Engineer: The target is a Bet v I/Major latex protein domain-containing protein from Solanaceae.

Target sequence: MGLKGKLISQIETKCSGHLLHEHFKSNPHKTSAMAPDKITNFTLHEGQLGKTNSVVSWNYILGGKERHAKQVLHIDDEEKSITFNFKEGYMNELYKSMTLTLTLIAEKNFITWTLVYEKLNENTPEPLDFIEFLIYLIKDLETHHVGK

Starting minibinder: SRRANLQFVADSLQELARELKEEGFRVVVFVNRDDNLVISIERGPGDDDDDDDDDDIRYIVIIVKLDEDRSREELREIVEQLREYILDIVEELR

Computed backbone of the complex, before any changes:
């Protein structure tokens, strides 16, 4: 594979995708309470939740280790998408660039994570562990909202 | 089971995979150990191997997680949705 790749996860959900989309847009700070084995902290550094150009950071557990990411957000209310542009952190040590987009696919009960990246070199692994982490994060949030 | 549903969908996508292979793509469709459907699509080697468009995405991997307890009719509908989605996504690789 080349250095530039795209991983897309299509996740069928039992709850409304609008709830999951709204969670990441307006309530990301509540994520650690819903998935504490995956997300340990969220911080808003600049701007406002749910607004383009806000600057946020996350502490998350990947591969058994706590990692950090600082991101600048882009919100597209028409496309029902949230884009996380990675500026600092663990992923920036492995990838020259990384952009993560959460998209609501209306009418189909699907949430989509789209991960677009450029590897630092050919030895950098594809971020399959990260896309899998993101899939299970959605399932944890789904479980919280469905209330089994 | 979720794995059985995913295997039905994977099997149903093999003809599309064959069609894309005939167009020159490298395509793999399988169910992984974590019960995800994985569809990997890569632009095959072309006659033009120059470097004039290094910004092109060279491969796309689609990972699908489905719920349990789907009827065959629901799975067929999901297959048709995935076929349409895959065809749209493949345009990024052309």
């Amino acid at each position: 594979m080349g250095l530039k790749g795209k991983l897309i996860s299509q996740i069928e959900t039992k709850c409304s995708g609008h709830l999951l989309h709204e969670h990441f847009k307006s309530n990301p700070h509540k994520t650690s309470a819903m998935a504490p084995d995956k997300i340990t902290n969220f911080t808003l550094h600049e701007g406002q939740l749910g607004k383009t150009n806000s600057v946020v950071s996350w502490n998350y557990i990947l591969g058994g280790k706590e990692r950090h990411a600082k991101q600048v957000l882009h919100i597209d209310d028409e496309e029902k998408s949230i884009t996380f542009n990675f500026k600092e952190g663990y992923m920036n040590e492995l990838y020259k660039s990384m952009t993560l987009t959460l998209t609501l696919i209306a009418e189909k009960n699907f949430i989509t994570w789209t991960l677009v990246y450029e590897k630092l070199n050919e030895n950098t692994p594809e971020p399959l562990d990260f896309i899998e982490f993101l899939i299970y994060l959605i399932k944890d949030l789904e479980t919280h909202h469905v209330g089994k | 089971s979720r794995r059985a549903n995913l295997q039905f969908v994977a099997d149903s996508l093999q003809e599309l995979a064959r069609e894309l292979k005939e167009e020159g793509f490298r395509v793999v469709v399988f169910v992984n150990r974590d019960d995800n459907l994985v569809i990997s699509i890569e632009r095959g080697p072309g006659d033009d191997d120059d470097d004039d468009d290094d910004d092109d995405i060279r491969y796309i991997v689609i990972i699908v997680k489905l719920d349990e307890d789907r009827s065959r009719e629901e799975l067929r509908e999901i297959v048709e949705q995935l076929r349409e989605y895959i065809l749209d996504i493949v345009e990024e690789l052309r």

Analyst: All structures and binding outcomes here are computed predictions, not measurements.

Engineer: Does I57V make the binder stick better to the target?

Analyst: No, predicted binding is worse. The binder's loop residue I57 rests against target G5 and K6. Valine, one carbon shorter, reaches only G5, and binder Y59 also loses its packing against target Y117. The extra reach seems to help seat this end of the interface. The starting design remains the parent.

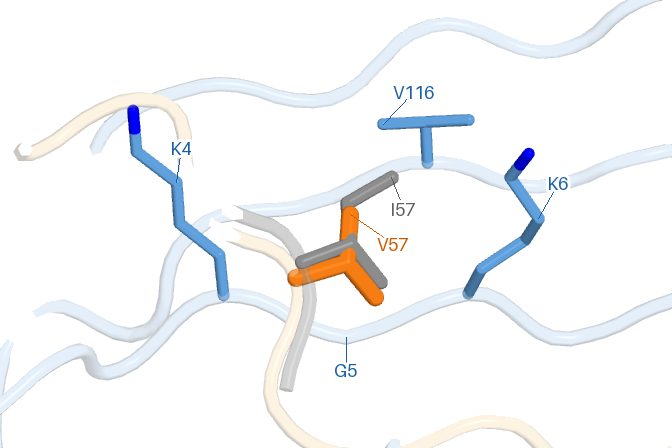
I57V beside target K4, G5, K6 and V116, with the old side chain gray, the new one orange and target residues blue. Each close-up shows one of several predicted models, with close polar atoms joined by dashes; only those that persist from model to model count as bonds in the text.

Engineer: Does D34N+V64D reduce the binder's hold?

Analyst: Yes, the predicted hold is greatly reduced, with no reliable bound arrangement. In the parent, loop residue D34 makes a backbone hydrogen bond with target Y136 and lies near the like-charged E132. V64, in the binder's third strand, packs against target Q10. Aspartate suits strands poorly and is costly to bury, so V64D is a plausible culprit, but the mutations are not separated. Both are dropped.

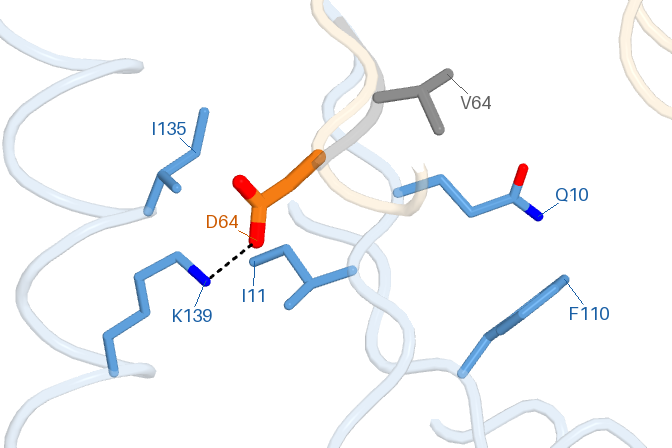
V64D with target Q10, I11, F110, I135 and K139.

Engineer: Does the E92N variant still hold on as well?

Analyst: No, it is predicted to hold far less well. E92, on the binder's second helix, forms a salt bridge with target K6. Asparagine is shorter and uncharged, and the variant has no dependable pose. That suggests the charge pair matters, so E92 stays.

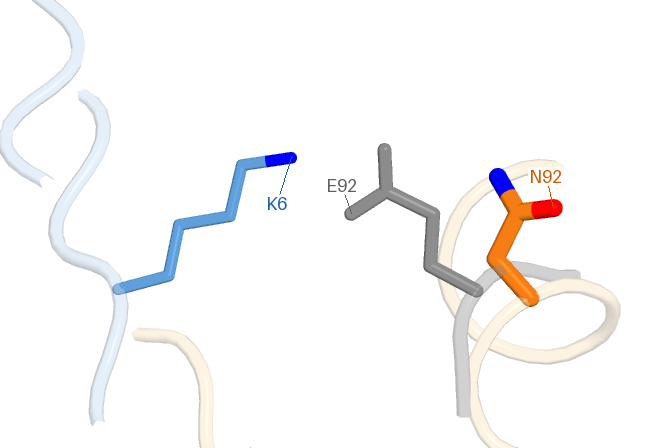
E92N with target K6.

Engineer: How does D54A+D56E alter recognition of the target?

Analyst: Predicted recognition is about the same. These binder loop positions only graze target K4, before and after. Removing one charge and lengthening the other side chain apparently matters little at the fringe. The parent is unchanged.

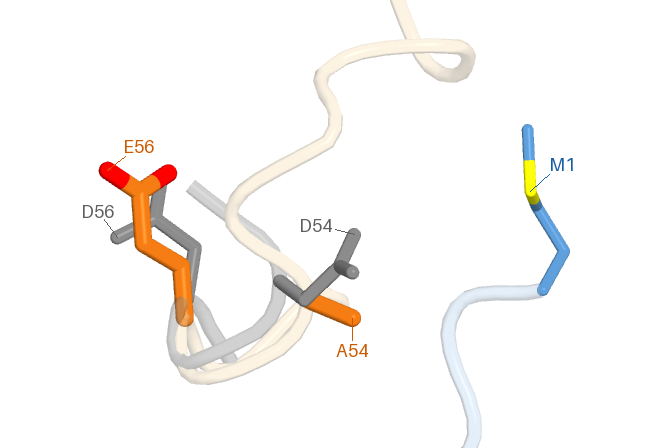
D54A+D56E with target M1.

Engineer: What's the likely effect of D67L?

Analyst: Likely a large loss in binding, and it is discarded. D67, in the loop after the binder's third strand, makes a backbone hydrogen bond with target E12, touches E12 and K14, and forms a salt bridge with K139, though it also sits near the like charges of E12 and E142. With leucine, no convincing pose emerges. A bulky hydrophobic group may fit badly among so many charges.

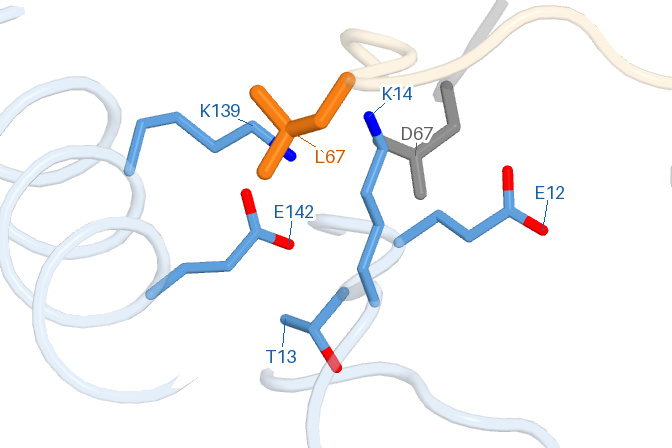
D67L, laid onto the earlier design's pose, with target E12, T13, K14, K139 and E142.

Engineer: Is K65V harmful or helpful?

Analyst: Harmful, by the prediction, so lysine stays. Binder K65 pairs its backbone with target Q10 and E12, lies against I11, I135 and K139, and hydrogen-bonds to Y136. Valine suits strands but probably cannot span the distance to the target helix carrying I135, Y136 and K139. Its pose is too uncertain to confirm that.

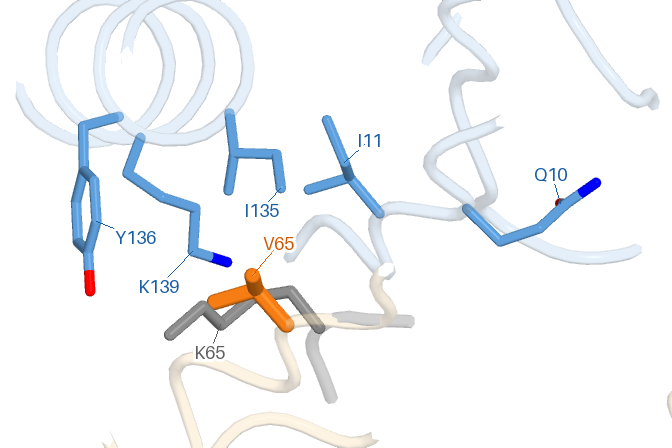
K65V, laid onto the earlier design's pose, with target Q10, I11, I135, Y136 and K139.

Engineer: Does S40H improve binding?

Analyst: No, predicted binding stays roughly where it was. Position 40 is in the binder's second strand, where neither serine nor histidine makes lasting contact with the target. The mutation is not kept.

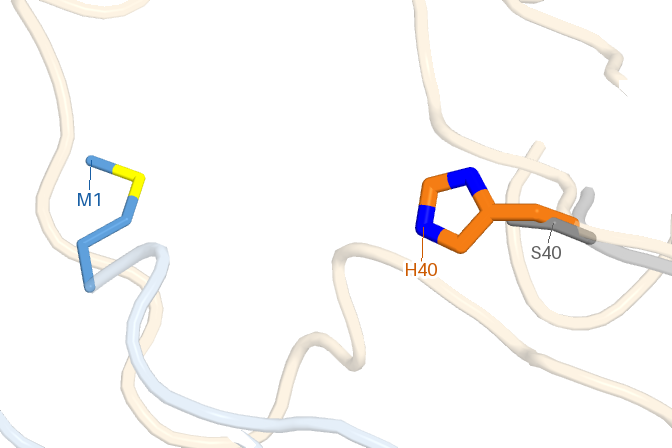
S40H with target M1.

Engineer: Does Q81W weaken the hold?

Analyst: No, the predicted hold becomes much firmer. Q81, on the binder's second helix, touches only target K108. Tryptophan keeps that contact, adds Q10, I105 and F110, and hydrogen-bonds to E107. Its broad ring probably covers a partly hydrophobic patch that glutamine leaves open. The gain comes despite binder K65 losing contact with target I11, and binder D67 losing its salt bridge to K139. This design becomes the parent.

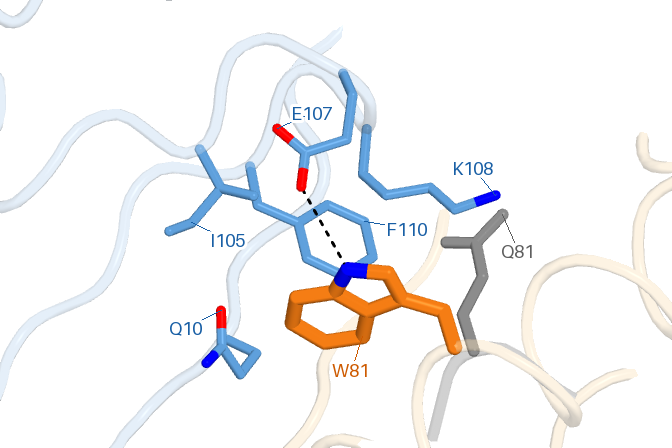
Q81W with target Q10, I105, E107, K108 and F110.

Engineer: With K65Q added, does it hold on as well as before?

Analyst: No, the modelled hold is far weaker. Glutamine preserves the backbone bonds to target Q10 and E12 but gives up lysine's packing against I135 and K139. Binder I63 also loses target S9, and W81 its hydrogen bond to E107. Backbone pairing alone seems insufficient in this parent, which keeps K65.

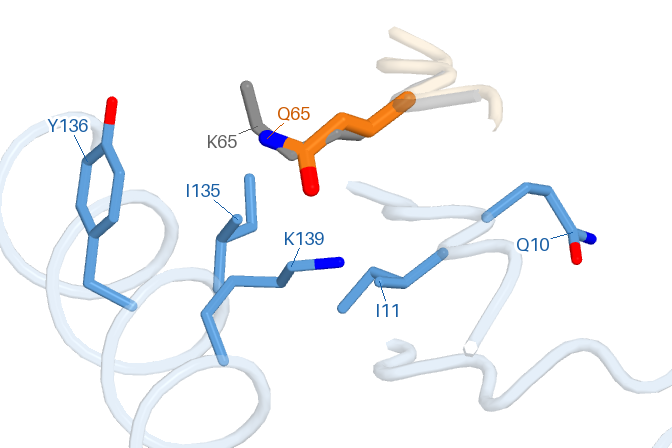
K65Q with target Q10, I11, I135, Y136 and K139.

Engineer: How does D67A change recognition?

Analyst: Computed recognition is essentially unchanged. Alanine retains the backbone bond and packing with target E12, losing the K14 contact but also the like-charge pairing with E12. Binder L66 loses target F110, and W81 its bond to E107. Since alanine is tolerated, leucine's earlier trouble may reflect bulk more than missing charge, though the parents differ. D67 stays.

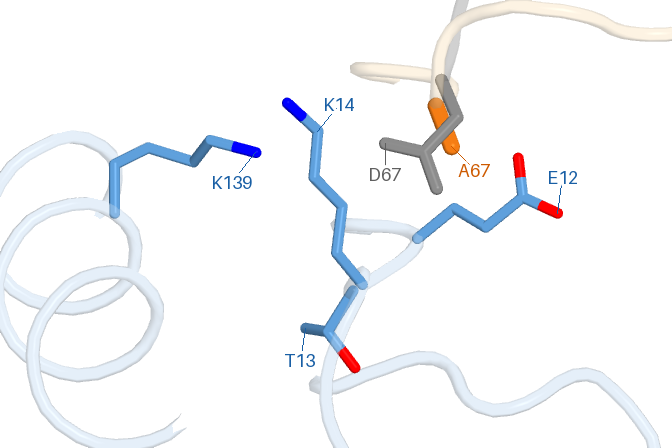
D67A with target E12, T13, K14 and K139.

Engineer: What should we expect from R70L?

Analyst: Likely a large loss in binding. The binder's loop residue R70 forms a salt bridge with target E12. Leucine still touches E12 but cannot complement its charge, which probably explains the drop. Binder Y59 gains contact with target K4, while W81 loses its E107 bond. The parent stands.

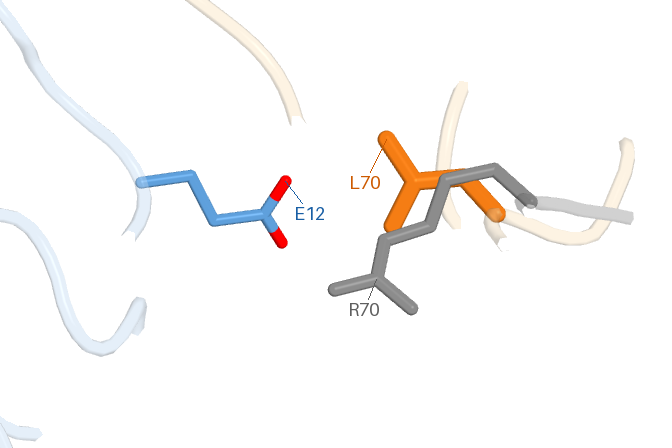
R70L with target E12.

Engineer: Does I63Q+K65I help or harm?

Analyst: It is predicted to harm binding greatly. Both binder positions keep their backbone pairing, but Q63 loses isoleucine's packing against target S9, and I65 touches I11 and I135 instead of I135 and K139. Binder D67's packing on target E12 and W81's bond to E107 also go. Either mutation could be responsible, and neither is carried forward.

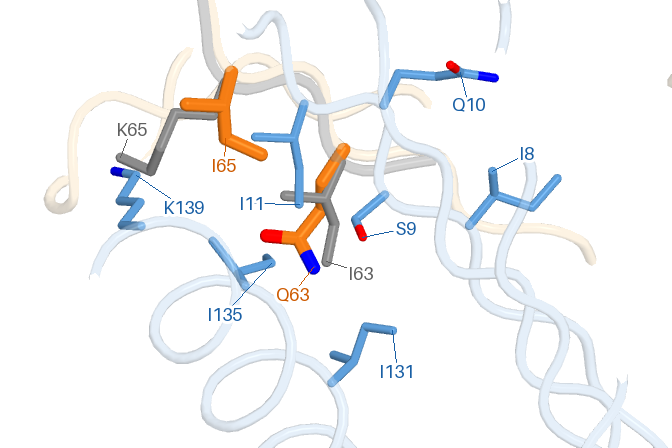
I63Q+K65I with target I8, S9, Q10, I11, I131, I135 and K139.

Engineer: Does K65D make it stick better?

Analyst: No, predicted binding is far worse. Aspartate keeps the backbone bonds and even forms a salt bridge with target K139, but loses the packing against I135 and K139. Binder R2 comes near the like-charged K139, and W81's E107 bond disappears. The new charge pair apparently cannot make up for these changes, so the parent keeps lysine.

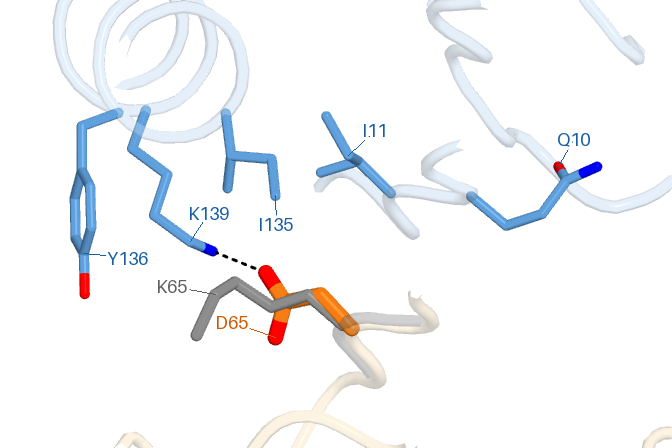
K65D with target Q10, I11, I135, Y136 and K139.

Engineer: Does Y59L+R70K loosen the hold?

Analyst: No, the predicted hold becomes firmer, and this is the new parent. In the binder's third strand, Y59 packs against target G5, Y117 and E126 and hydrogen-bonds to the last two. Leucine keeps only the E126 packing and the backbone bond to K6. K70 preserves arginine's salt bridge with target E12, while W81 loses its contacts with I105 and E107. These thinner contacts do not explain the gain, and neither mutation can be credited alone.

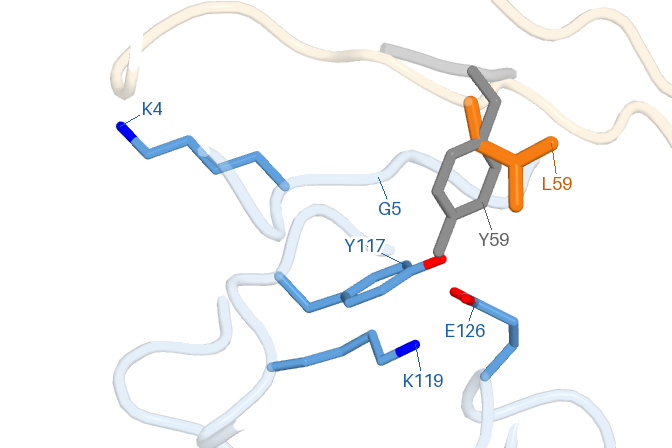
Y59L with target K4, G5, Y117, K119 and E126.

Engineer: Does the I60A+K65Q variant hold on as well?

Analyst: Yes, about as well, according to the prediction. In the binder's third strand, A60 only brushes target K6, which isoleucine packs against. Q65 keeps its backbone bonds and trades I135 and K139 for I11. Binder W81 regains target I105, and D67 is no longer near the like-charged E142. K65Q is very costly in the earlier parent, so its effect seems to depend on context, whether the new parent or I60A. The pair is not adopted.

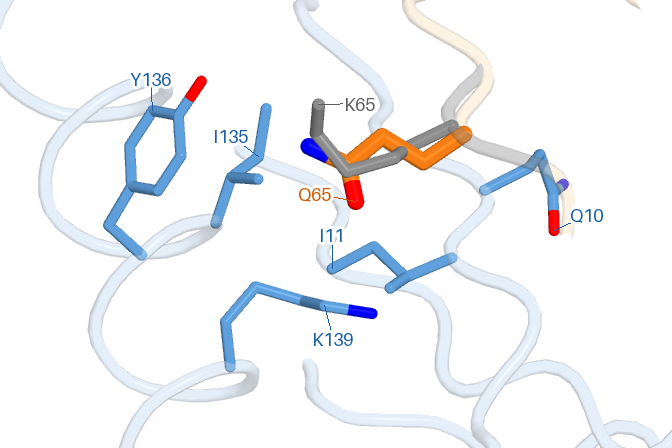
K65Q with target Q10, I11, I135, Y136 and K139.

Engineer: How does D67A affect recognition in this parent?

Analyst: Predicted recognition is again about the same. Alanine keeps the backbone bond and packing with target E12, gives up K14, and removes the like charge near E12 and E142. Binder W81 picks up target I105. The losses and gains may roughly cancel, and the parent stays.

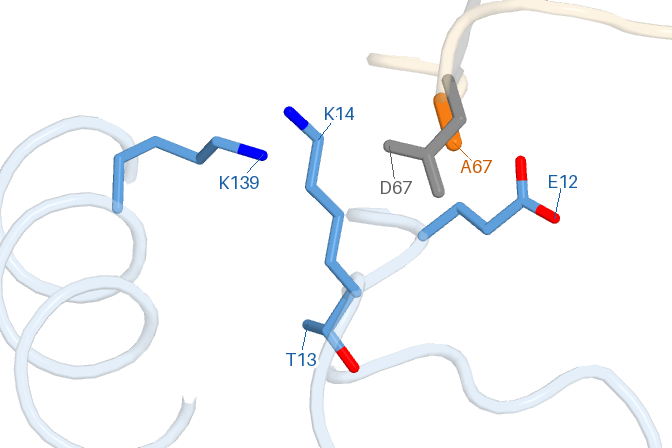
D67A with target E12, T13, K14 and K139.

Engineer: Which design is best overall?

Analyst: The one carrying Y59L+R70K+Q81W. Its predicted binding is far better than the starting design's, and its interface is modelled with confidence.

Final sequence: SRRANLQFVADSLQELARELKEEGFRVVVFVNRDDNLVISIERGPGDDDDDDDDDDIRLIVIIVKLDEDKSREELREIVEWLREYILDIVEELR

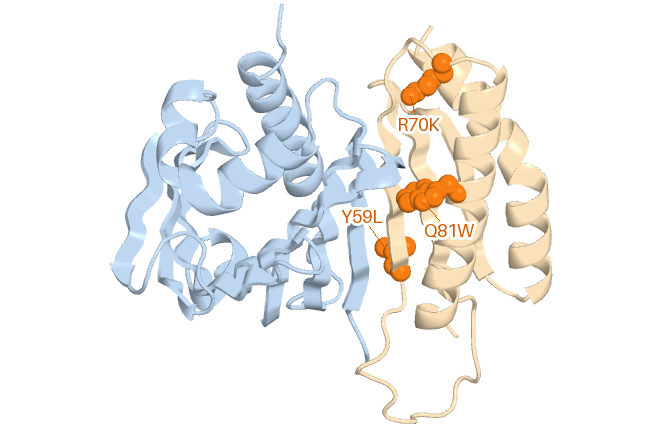
The whole final complex, with the target pale blue, the binder pale orange and side chains that differ from the start as orange spheres.

Engineer: What does this target want from a binder?

Analyst: The predictions favor a strand that pairs through its backbone with the target's, using binder positions 58, 59, 61, 63 and 65 against target K4, K6, I8, Q10 and E12. They favor keeping hydrophobic side chains along that stretch, including I57, V61, I63 and V64, though only I57 is changed on its own. The clearest single gain is a large aromatic at binder 81, covering target Q10, K108 and F110.

Complementary charges flank the strand: glutamate at binder 92 for target K6, and lysine or arginine at 70 for target E12. Lysine is the safest choice at binder 65, reaching target I135 and K139, with glutamine tolerated in only one setting. Binder 67 accepts aspartate or alanine, 59 accepts leucine alongside K70, and the changes at 40, 54 and 56 matter little.

The predictions argue against removing either flanking salt bridge, shortening binder 57, placing valine or aspartate at 65 or leucine at 67, and using D34N+V64D or I63Q+K65I.